User: What is the target, and where does the binder sit on it?

Model: The target is the EIIB subunit, or one domain of it, of a Paenibacillus PTS transporter. The site combines exposed strands bearing arginines and nonpolar side chains with neighbouring loops. All structures and binding outcomes here are computed, with nothing measured in an experiment.

User: The target sequence is: MNYDQLAKEILSRVGGIENVTSVVHCVTRLRFQLKDEGLAKTEELKNLSGVITVMQSGGQYQVVVGNEVPDVHKAITKIRKWSSDDEETLIPMTKKHPKETSSIVLLI

The starting design, a 75-residue minibinder, is: SEDIKEVFYLLLLLFFAKDEKEEEKYREKLKNYPRKDDIKYIIKMFKKDYDENFEEERKEKKKHMKKAEKVLKEQ

In silico complex, binder last:
């Protein structure tokens, strides 16, 4: 699977990198905080190869990818790095248990 | 391994199946998978996919785990 291409296609369909406040992942899902969820193209996302489904829950825009979600998340952070010089400002989830959550919060 | 990745994918498709016909299709494929312990392991991992701070995700977890239990009972 080409994770770089999937990451680009997901980002363009969530309203671009400037619409993304943060993105984390758990076991199967990317969990986006979006500035404007109205910019997201949900039906196009659902039809992407590598995306199982999309849902909105608890103020999050969630893209279900499956067990390859860590690789897709890494590709997304790489795109942020190339479009911004803020890669050193990651805010870790320091108050959560690492064993229960493997998410990394990225502020974009 | 590729076999565990297939179990993971089939369970994911089962959880998000749009109707009972799709659900039965994925259950049947999981029934034909020979290693029940792989299925149990992946179900245990899926329990961590939900943020239980949110009511909607607690309900989703419960719904998905009922589907998973049915797979295990039919094994």
């Amino acid at each position: 699977m080409n994770y770089d291409q999937l990451a680009k296609e997901i980002l363009s369909r969530v309203g671009g990198i400037e619409n993304v406040t943060s993105v984390v992942h758990c076991v199967t899902r990317l969990r986006f905080q979006l500035k404007d969820e109205g910019l997201a193209k949900t039906e196009e996302l659902k039809n992407l190869s590598g995306v199982i489904t999309v849902m909105q829950s608890g103020g999050q825009y969630q893209v279900v990818v499956g067990n390859e979600v860590p690789d897709v998340h890494k590709a997304i952070t790489k795109i942020r790095k190339w479009s911004s010089d803020d890669e050193e400002t990651l805010i870790p989830m320091t108050k959560k248990h690492p064993k229960e959550t493997s998410s990394i919060v990225l502020l974009i | 391994s590729e076999d565990i990745k297939e179990v993971f994918y089939l369970l994911l498709l089962l959880f998000f199946a749009k109707d009972e016909k799709e659900e039965e299709k994925y259950r049947e494929k999981l029934k034909n998978y020979p290693r029940k312990d792989d299925i149990k392991y992946i179900i245990k991992m899926f329990k961590k996919d939900y943020d239980e701070n949110f009511e909607e995700e607690r309900k989703e977890k419960k719904k998905h785990m009922k589907k998973a239990e049915k797979v295990l009972k039919e094994q």

How do they meet?

Model: Binder Phe8, Leu12 and Phe16, on helix 1, cover a patch that includes target Thr28, Ile52, Met55 and Val64. Helix 3 brings Phe46 and Asp49 to the target loop around Thr28, while Glu57 and Glu60 of helix 4 pair with target Arg31 and Arg29, respectively.

User: The first candidate is Asp49Val, in helix 3. What happens?

Model: The modelled interface deteriorates sharply. Asp49 hydrogen bonds to the backbone of target Val27 and Thr28 and to the Thr28 side chain, and forms a salt bridge with Arg29. Valine's side chain can do none of this, which probably explains why no reliable pose emerges. The start remains the running best.

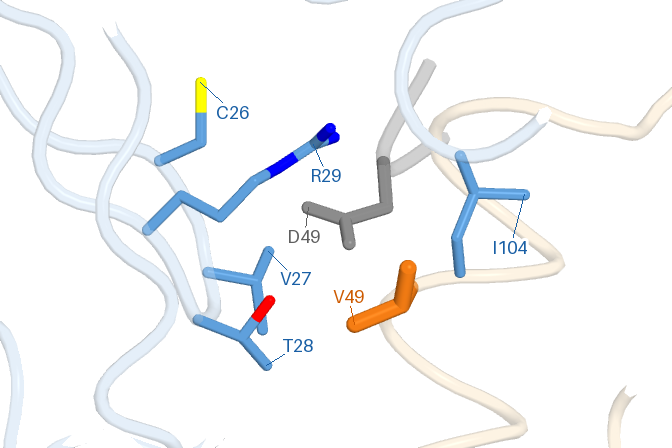
Asp49Val beside target Cys26, Val27, Thr28 and Arg29, with the old side chain gray, the new one orange and target residues blue. Here and below, any dashes link polar atoms that lie close in one sampled model; the description keeps to bonds found in a majority of the models.

User: What about Tyr9Asn in helix 1 with Met45Leu in helix 3?

Model: Predicted affinity rises, making this the running best. The pose shifts: position 9 trades a faint contact with target Ile52 for one with Asn67, and Leu45 rests against target Leu106, where methionine only grazed Val27. That nonpolar pairing may help, but the two edits cannot be separated.

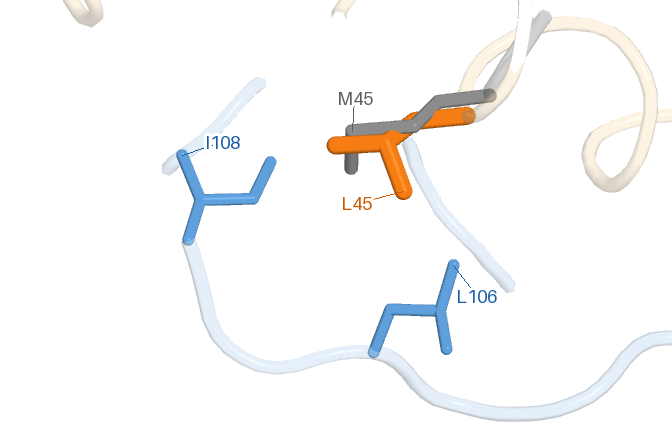
Met45Leu with target Leu106 and Ile108.

User: And Phe8Thr, Leu12Met and Asp49Tyr together?

Model: Predicted affinity falls steeply, and the binder has no dependable placement. Threonine lacks the ring that covers target Val27, Thr28, Gly66 and Asn67, methionine reshapes the contact with Thr28 and Ile52, and tyrosine removes the charge facing Arg29. Losing Asp49 may be enough, judging by the valine candidate.

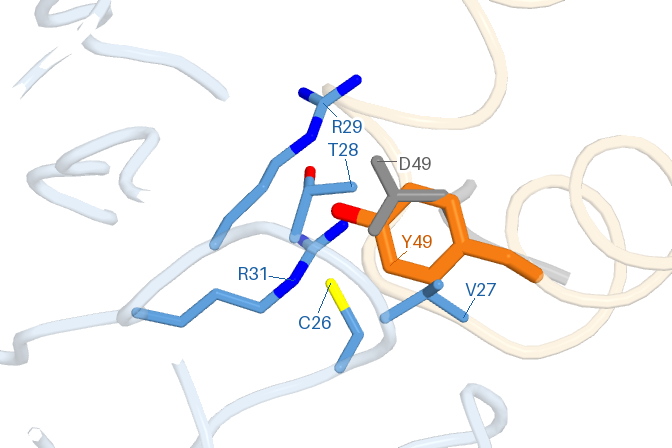
Asp49Tyr laid onto the earlier pose, near target Val27, Thr28, Arg29 and Arg31.

User: How does Leu12Thr fare with Phe46Ile?

Model: The modelled interface deteriorates badly. Thr12 still meets target Thr28 and Ile52, but Ile46 gives up phenylalanine's contact with Thr28. In the shifted pose, binder Phe16 leaves target Ile52 for Arg29, and Asp49 loses its hydrogen bonds to Thr28. Shrinking two side chains beside that loop may unsettle it.

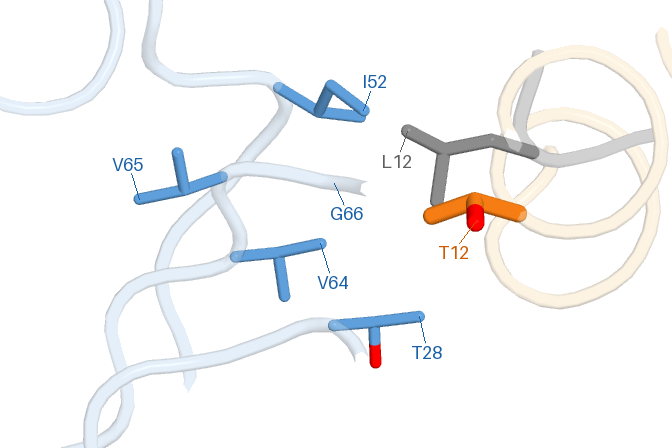
Leu12Thr among target Thr28, Ile52, Val64 and Gly66.

User: What does Glu52Arg do in helix 3?

Model: Predicted affinity holds about level, so the edit is not kept. Neither side chain makes a lasting contact with the target in this pose, which may be why reversing the charge matters little.

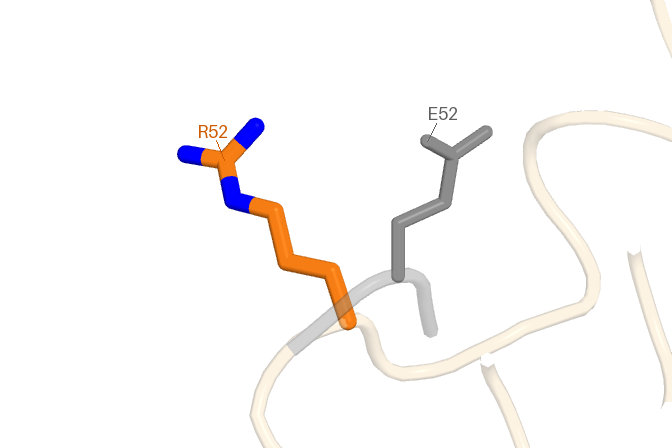
Glu52Arg, with no target residue close enough to draw.

User: And Asp3Lys, early in helix 1?

Model: The modelled interface deteriorates. Neither residue engages the target, yet the binder moves: its Lys5 reaches target Asn67, while Asp49 loses its packing and hydrogen bonds with Thr28. Those losses could account for the outcome, though the contacts do not show why this edit causes them.

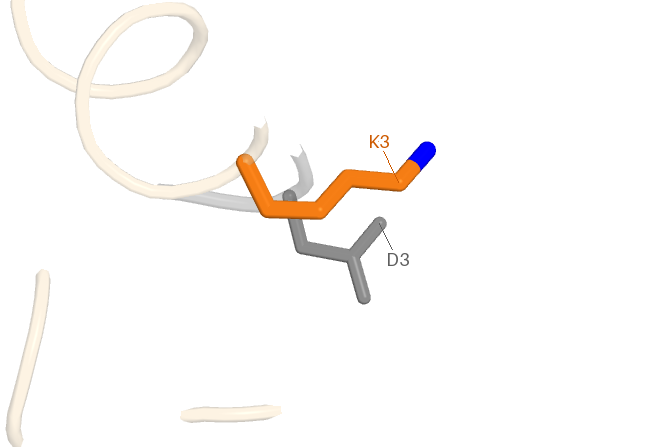
Asp3Lys, with no target residue within drawing range.

User: What comes of Leu13Arg, also in helix 1?

Model: Predicted affinity is essentially unchanged. Leucine only brushes target Ile52, whereas arginine lies against it, presumably using its long carbon stem. The extra contact brings no clear gain, and the running best stays.

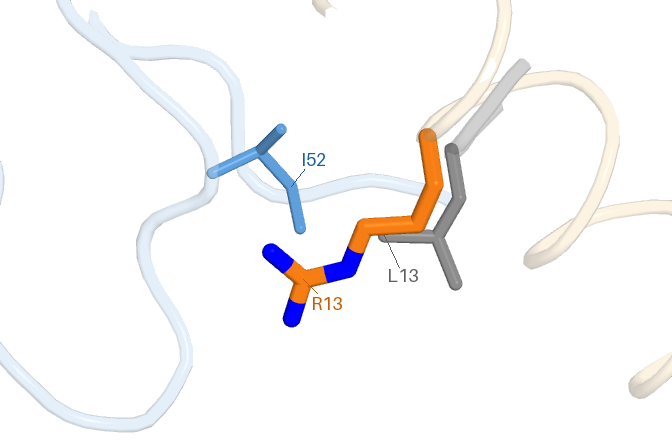
Leu13Arg next to target Ile52.

User: Suppose Leu12Thr comes with Tyr33Leu, in a binder loop?

Model: There is a large fall in predicted affinity. Position 33 has no stable target contact either way. Thr12 keeps target Thr28 and Ile52, but again the pose shifts, Phe16 leaves Ile52, and Asp49 loses its hydrogen bonds to Thr28. The repetition casts suspicion on the smaller, more polar Thr12 without isolating it.

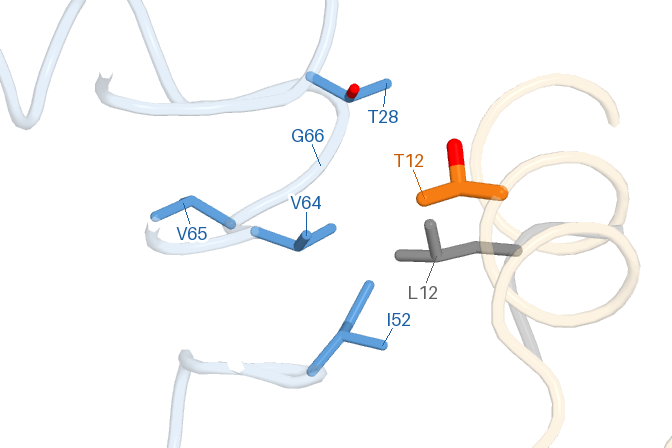
Leu12Thr with target Thr28, Ile52, Val64 and Val65.

User: What about Phe8Met and Leu13Arg, plus Glu60Leu in helix 4?

Model: The modelled interface comes out about even, and nothing is carried forward. Met8 retains only target Asn67 from phenylalanine's broad footprint, and Arg13 leans on Ile52. Leu60 exchanges a salt bridge to target Arg29 for nonpolar contact with Met55. Gains and losses may cancel in the shifted pose.

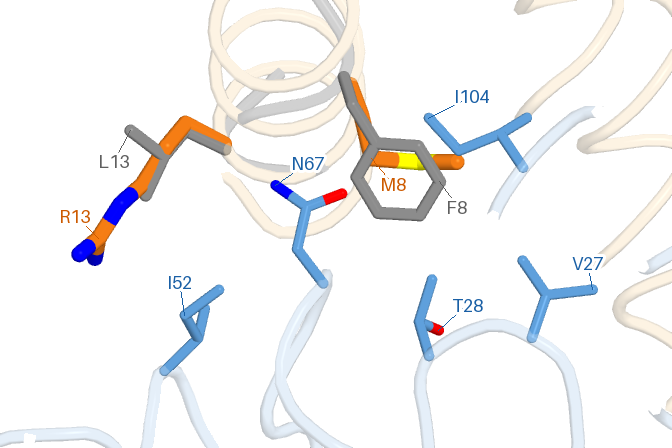
Phe8Met and Leu13Arg near target Val27, Thr28, Ile52 and Asn67, with the old binder laid onto the new pose.

User: And Leu12Thr with Leu13Arg and, in helix 4, Glu56Lys?

Model: Predicted affinity hardly moves, leaving the running best in place. Thr12 still touches target Thr28 and Ile52, and Lys56, like the glutamate, only skims Ser57. Binder Phe16 leaves target Ile52 again, but Arg13 now covers it, and Asp49 keeps its bonds to Thr28. The cost of threonine therefore seems to depend on its company.

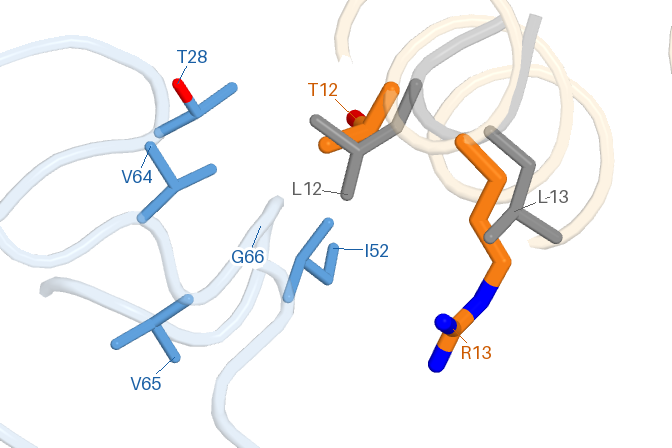
Leu12Thr and Leu13Arg facing target Thr28, Ile52 and Val64.

User: What does Lys5Gly do in helix 1?

Model: The modelled interface improves, and this becomes the running best. Position 5 only grazes target Asn67 before and after, but removing its side chain may let the helix settle differently. Binder Asn9 gains a hydrogen bond to the Asn67 backbone, Leu13 meets target Ile52, and Leu45 meets Val27. Asp49 loses some contacts, including the salt bridge to target Arg29, but keeps its hydrogen bonds to Val27 and Thr28.

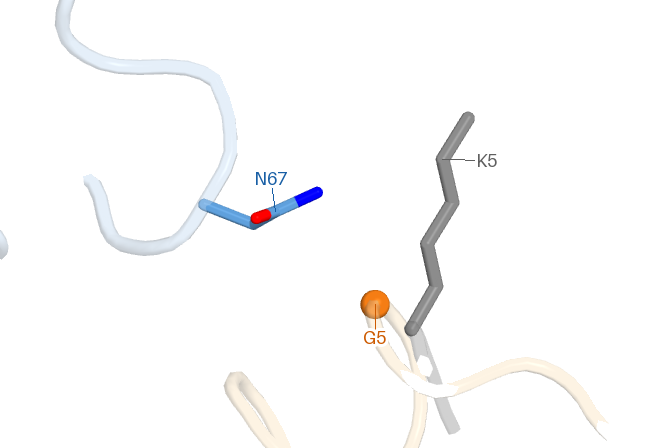
Lys5Gly beside target Asn67.

User: How about Phe46Ile paired with Glu60Leu?

Model: Predicted affinity rises, and both edits join the running best. Ile46 has only a faint hold on target Thr28, while Leu60 leaves Arg29 for Met55, a good nonpolar match. Binder Leu12 gains target Val64 and Asp49 nestles against Thr28 and Arg29, though Asn9 loses its backbone bond. Each edit has appeared in a candidate that did not advance, so context appears to matter.

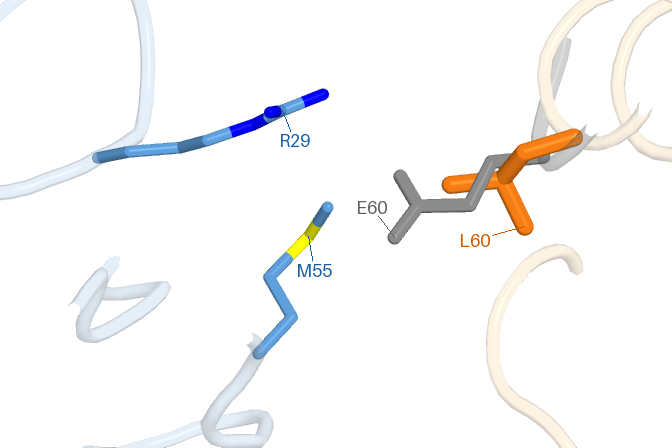
Glu60Leu with target Arg29 and Met55.

User: What happens with Leu12Met, plus Tyr41Lys and Asp49Arg in helix 3?

Model: The modelled interface deteriorates severely, leaving no trustworthy pose. Leu12 fits against target Thr28, Ile52 and Val64, whereas Tyr41 only brushes Leu107. Arg49 is the likeliest cause, since it replaces the acceptor for the loop's hydrogen bonds with a positive charge near target Arg29 and Arg31, but the other edits may contribute.

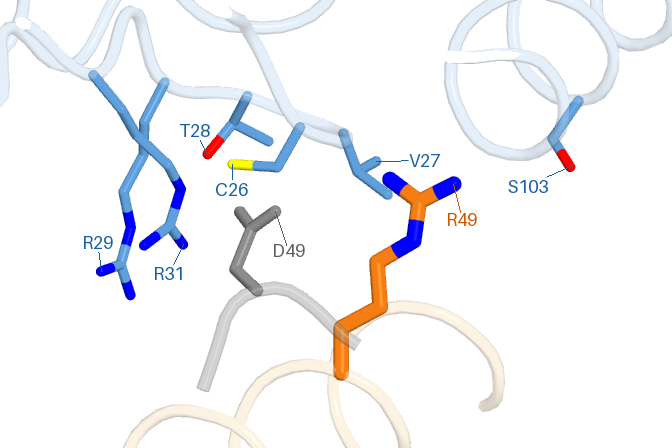
Asp49Arg laid onto the earlier pose, by target Val27, Thr28, Arg29 and Arg31.

User: And Asn9Val with Leu12Val?

Model: Predicted affinity drops a long way, and no convincing pose is found. Asn9 lies loosely along target Val65 to Asn67, and valine removes its ability to make side-chain hydrogen bonds there. Val12 may be too short to span target Thr28, Ile52 and Val64. Valine also favors helices less than leucine does.

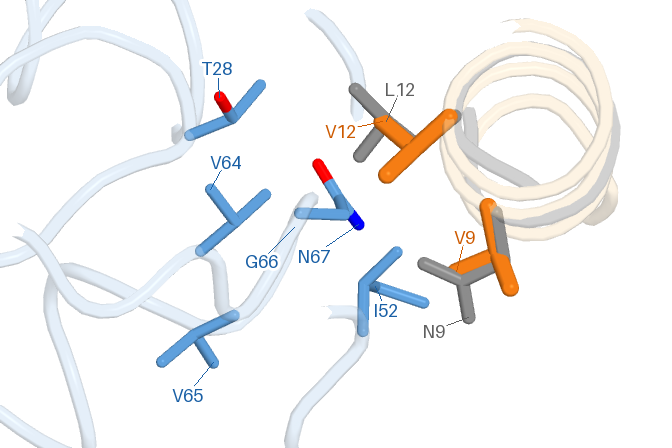
Asn9Val and Leu12Val laid onto the earlier pose, near target Thr28, Ile52, Val64 and Asn67.

User: What about Glu52His with Glu57Ile?

Model: A large deterioration in the modelled interface follows, with the placement uncertain. In the running best, binder Glu52 now pairs with target Arg31 and hydrogen bonds to Gln60, while binder Glu57 pairs with target Arg29 and bonds to Ser57. Removing both acids plausibly leaves the arginines short of partners, though their separate shares are unknown.

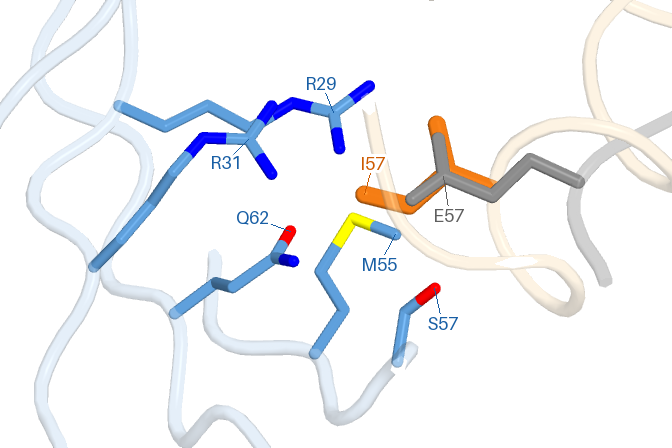
Glu57Ile laid onto the earlier pose, among target Arg29, Arg31, Met55 and Ser57.

User: How does Leu13Lys do with Asn53Asp, in the loop after helix 3?

Model: Predicted affinity stays much the same, so neither edit is kept. Lysine preserves the contact with target Ile52, while Asp53 loses asparagine's hydrogen bond to target Gln60. As the pose shifts, binder Asn9 regains its bond to the target Asn67 backbone, perhaps offsetting that loss.

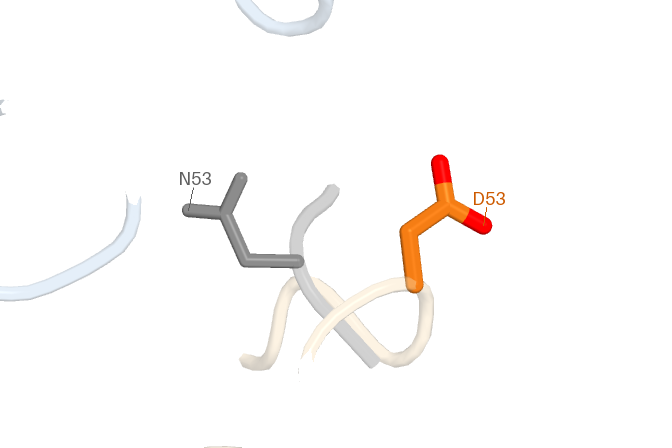
Asn53Asp, with the old binder laid onto the new pose and no target residue close enough to draw.

User: And Ile4Leu, Phe8Met and Leu13Arg, all in helix 1?

Model: The modelled interface improves, giving a new running best. Leu4 drops the contact with target Leu107, flexible Met8 exchanges Val27 for Gly66 while keeping Thr28 and Asn67, and Arg13 stays on Ile52. Binder Asn9 now hydrogen bonds to target Glu68 and the Asn67 backbone, and Asn53 to Arg31. These bonds may explain the gain, but no single edit can claim it.

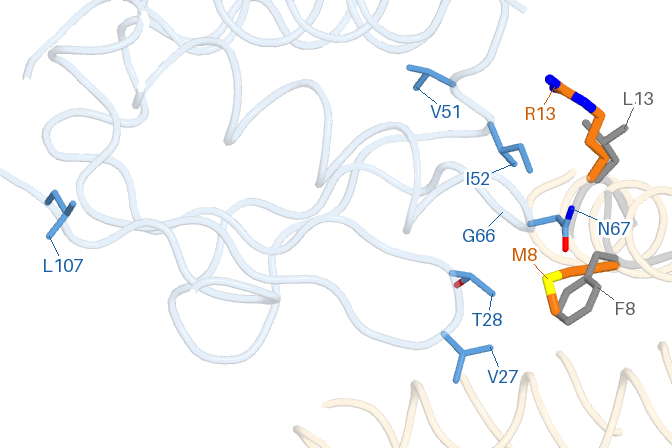
Phe8Met and Leu13Arg with target Thr28, Ile52, Gly66 and Asn67.

User: What about Arg13Lys with Tyr50Gln, in helix 3?

Model: Predicted affinity falls heavily, and the running best stands. Lys13 still meets target Ile52, and position 50 only grazes Arg29 either way. The pose shifts, however, breaking binder Glu52's salt bridge to target Arg31 and Lys48's contact with Val27. Since Lys13 is tolerated in an earlier candidate, the tyrosine ring may support helix 3's position, although the contacts do not establish this.

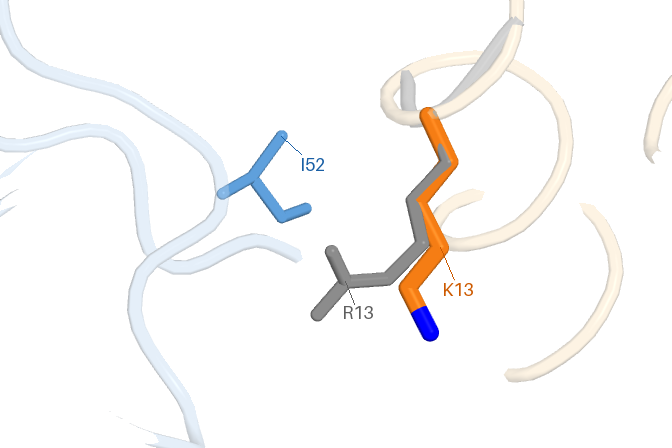
Arg13Lys beside target Ile52, with the old binder laid onto the new pose.

User: Which design is best overall?

Model: It carries Ile4Leu, Lys5Gly, Phe8Met, Tyr9Asn, Leu13Arg, Met45Leu, Phe46Ile and Glu60Leu. Its predicted affinity is far above the start's, and its interface is modelled with confidence.

Its sequence is: SEDLGEVMNLLLRLFFAKDEKEEEKYREKLKNYPRKDDIKYIIKLIKKDYDENFEEERKLKKKHMKKAEKVLKEQ

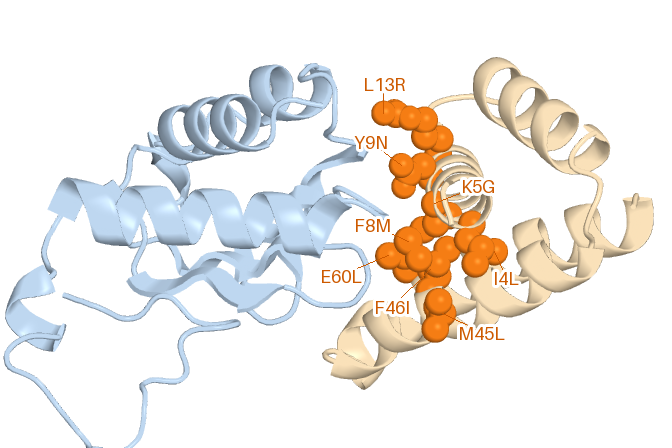
The whole final complex, with the target pale blue, the binder pale orange and side chains that differ from the start as orange spheres.

User: What does this target want from a binder?

Model: The predictions favor an aspartate at binder position 49, hydrogen bonded to the target's Val27 and Thr28 loop. Every candidate replacing it loses a reliable pose, and those losing its bonds to Thr28 also decline. Around it, they favor acidic Glu52 and Glu57 facing target Arg31 and Arg29, with polar Asn53 reaching target Arg31, Ser57 and Gln62.

The target's Ile52, Met55 and Val64 patch is best served in these models by sizeable nonpolar side chains: binder Leu12, Phe16 and Leu60. Position 13 accepts leucine, lysine or arginine against target Ile52. Near target Asn67, the predictions favor glycine at binder position 5, a hydrogen-bonding asparagine at 9, and methionine or phenylalanine at 8.

They argue against removing both acids at 52 and 57, and for caution in shrinking Leu12. Replacing binder Asp3 or Tyr50 also looks risky, since an edit with little direct contact can still accompany a shift that breaks the polar bonds elsewhere.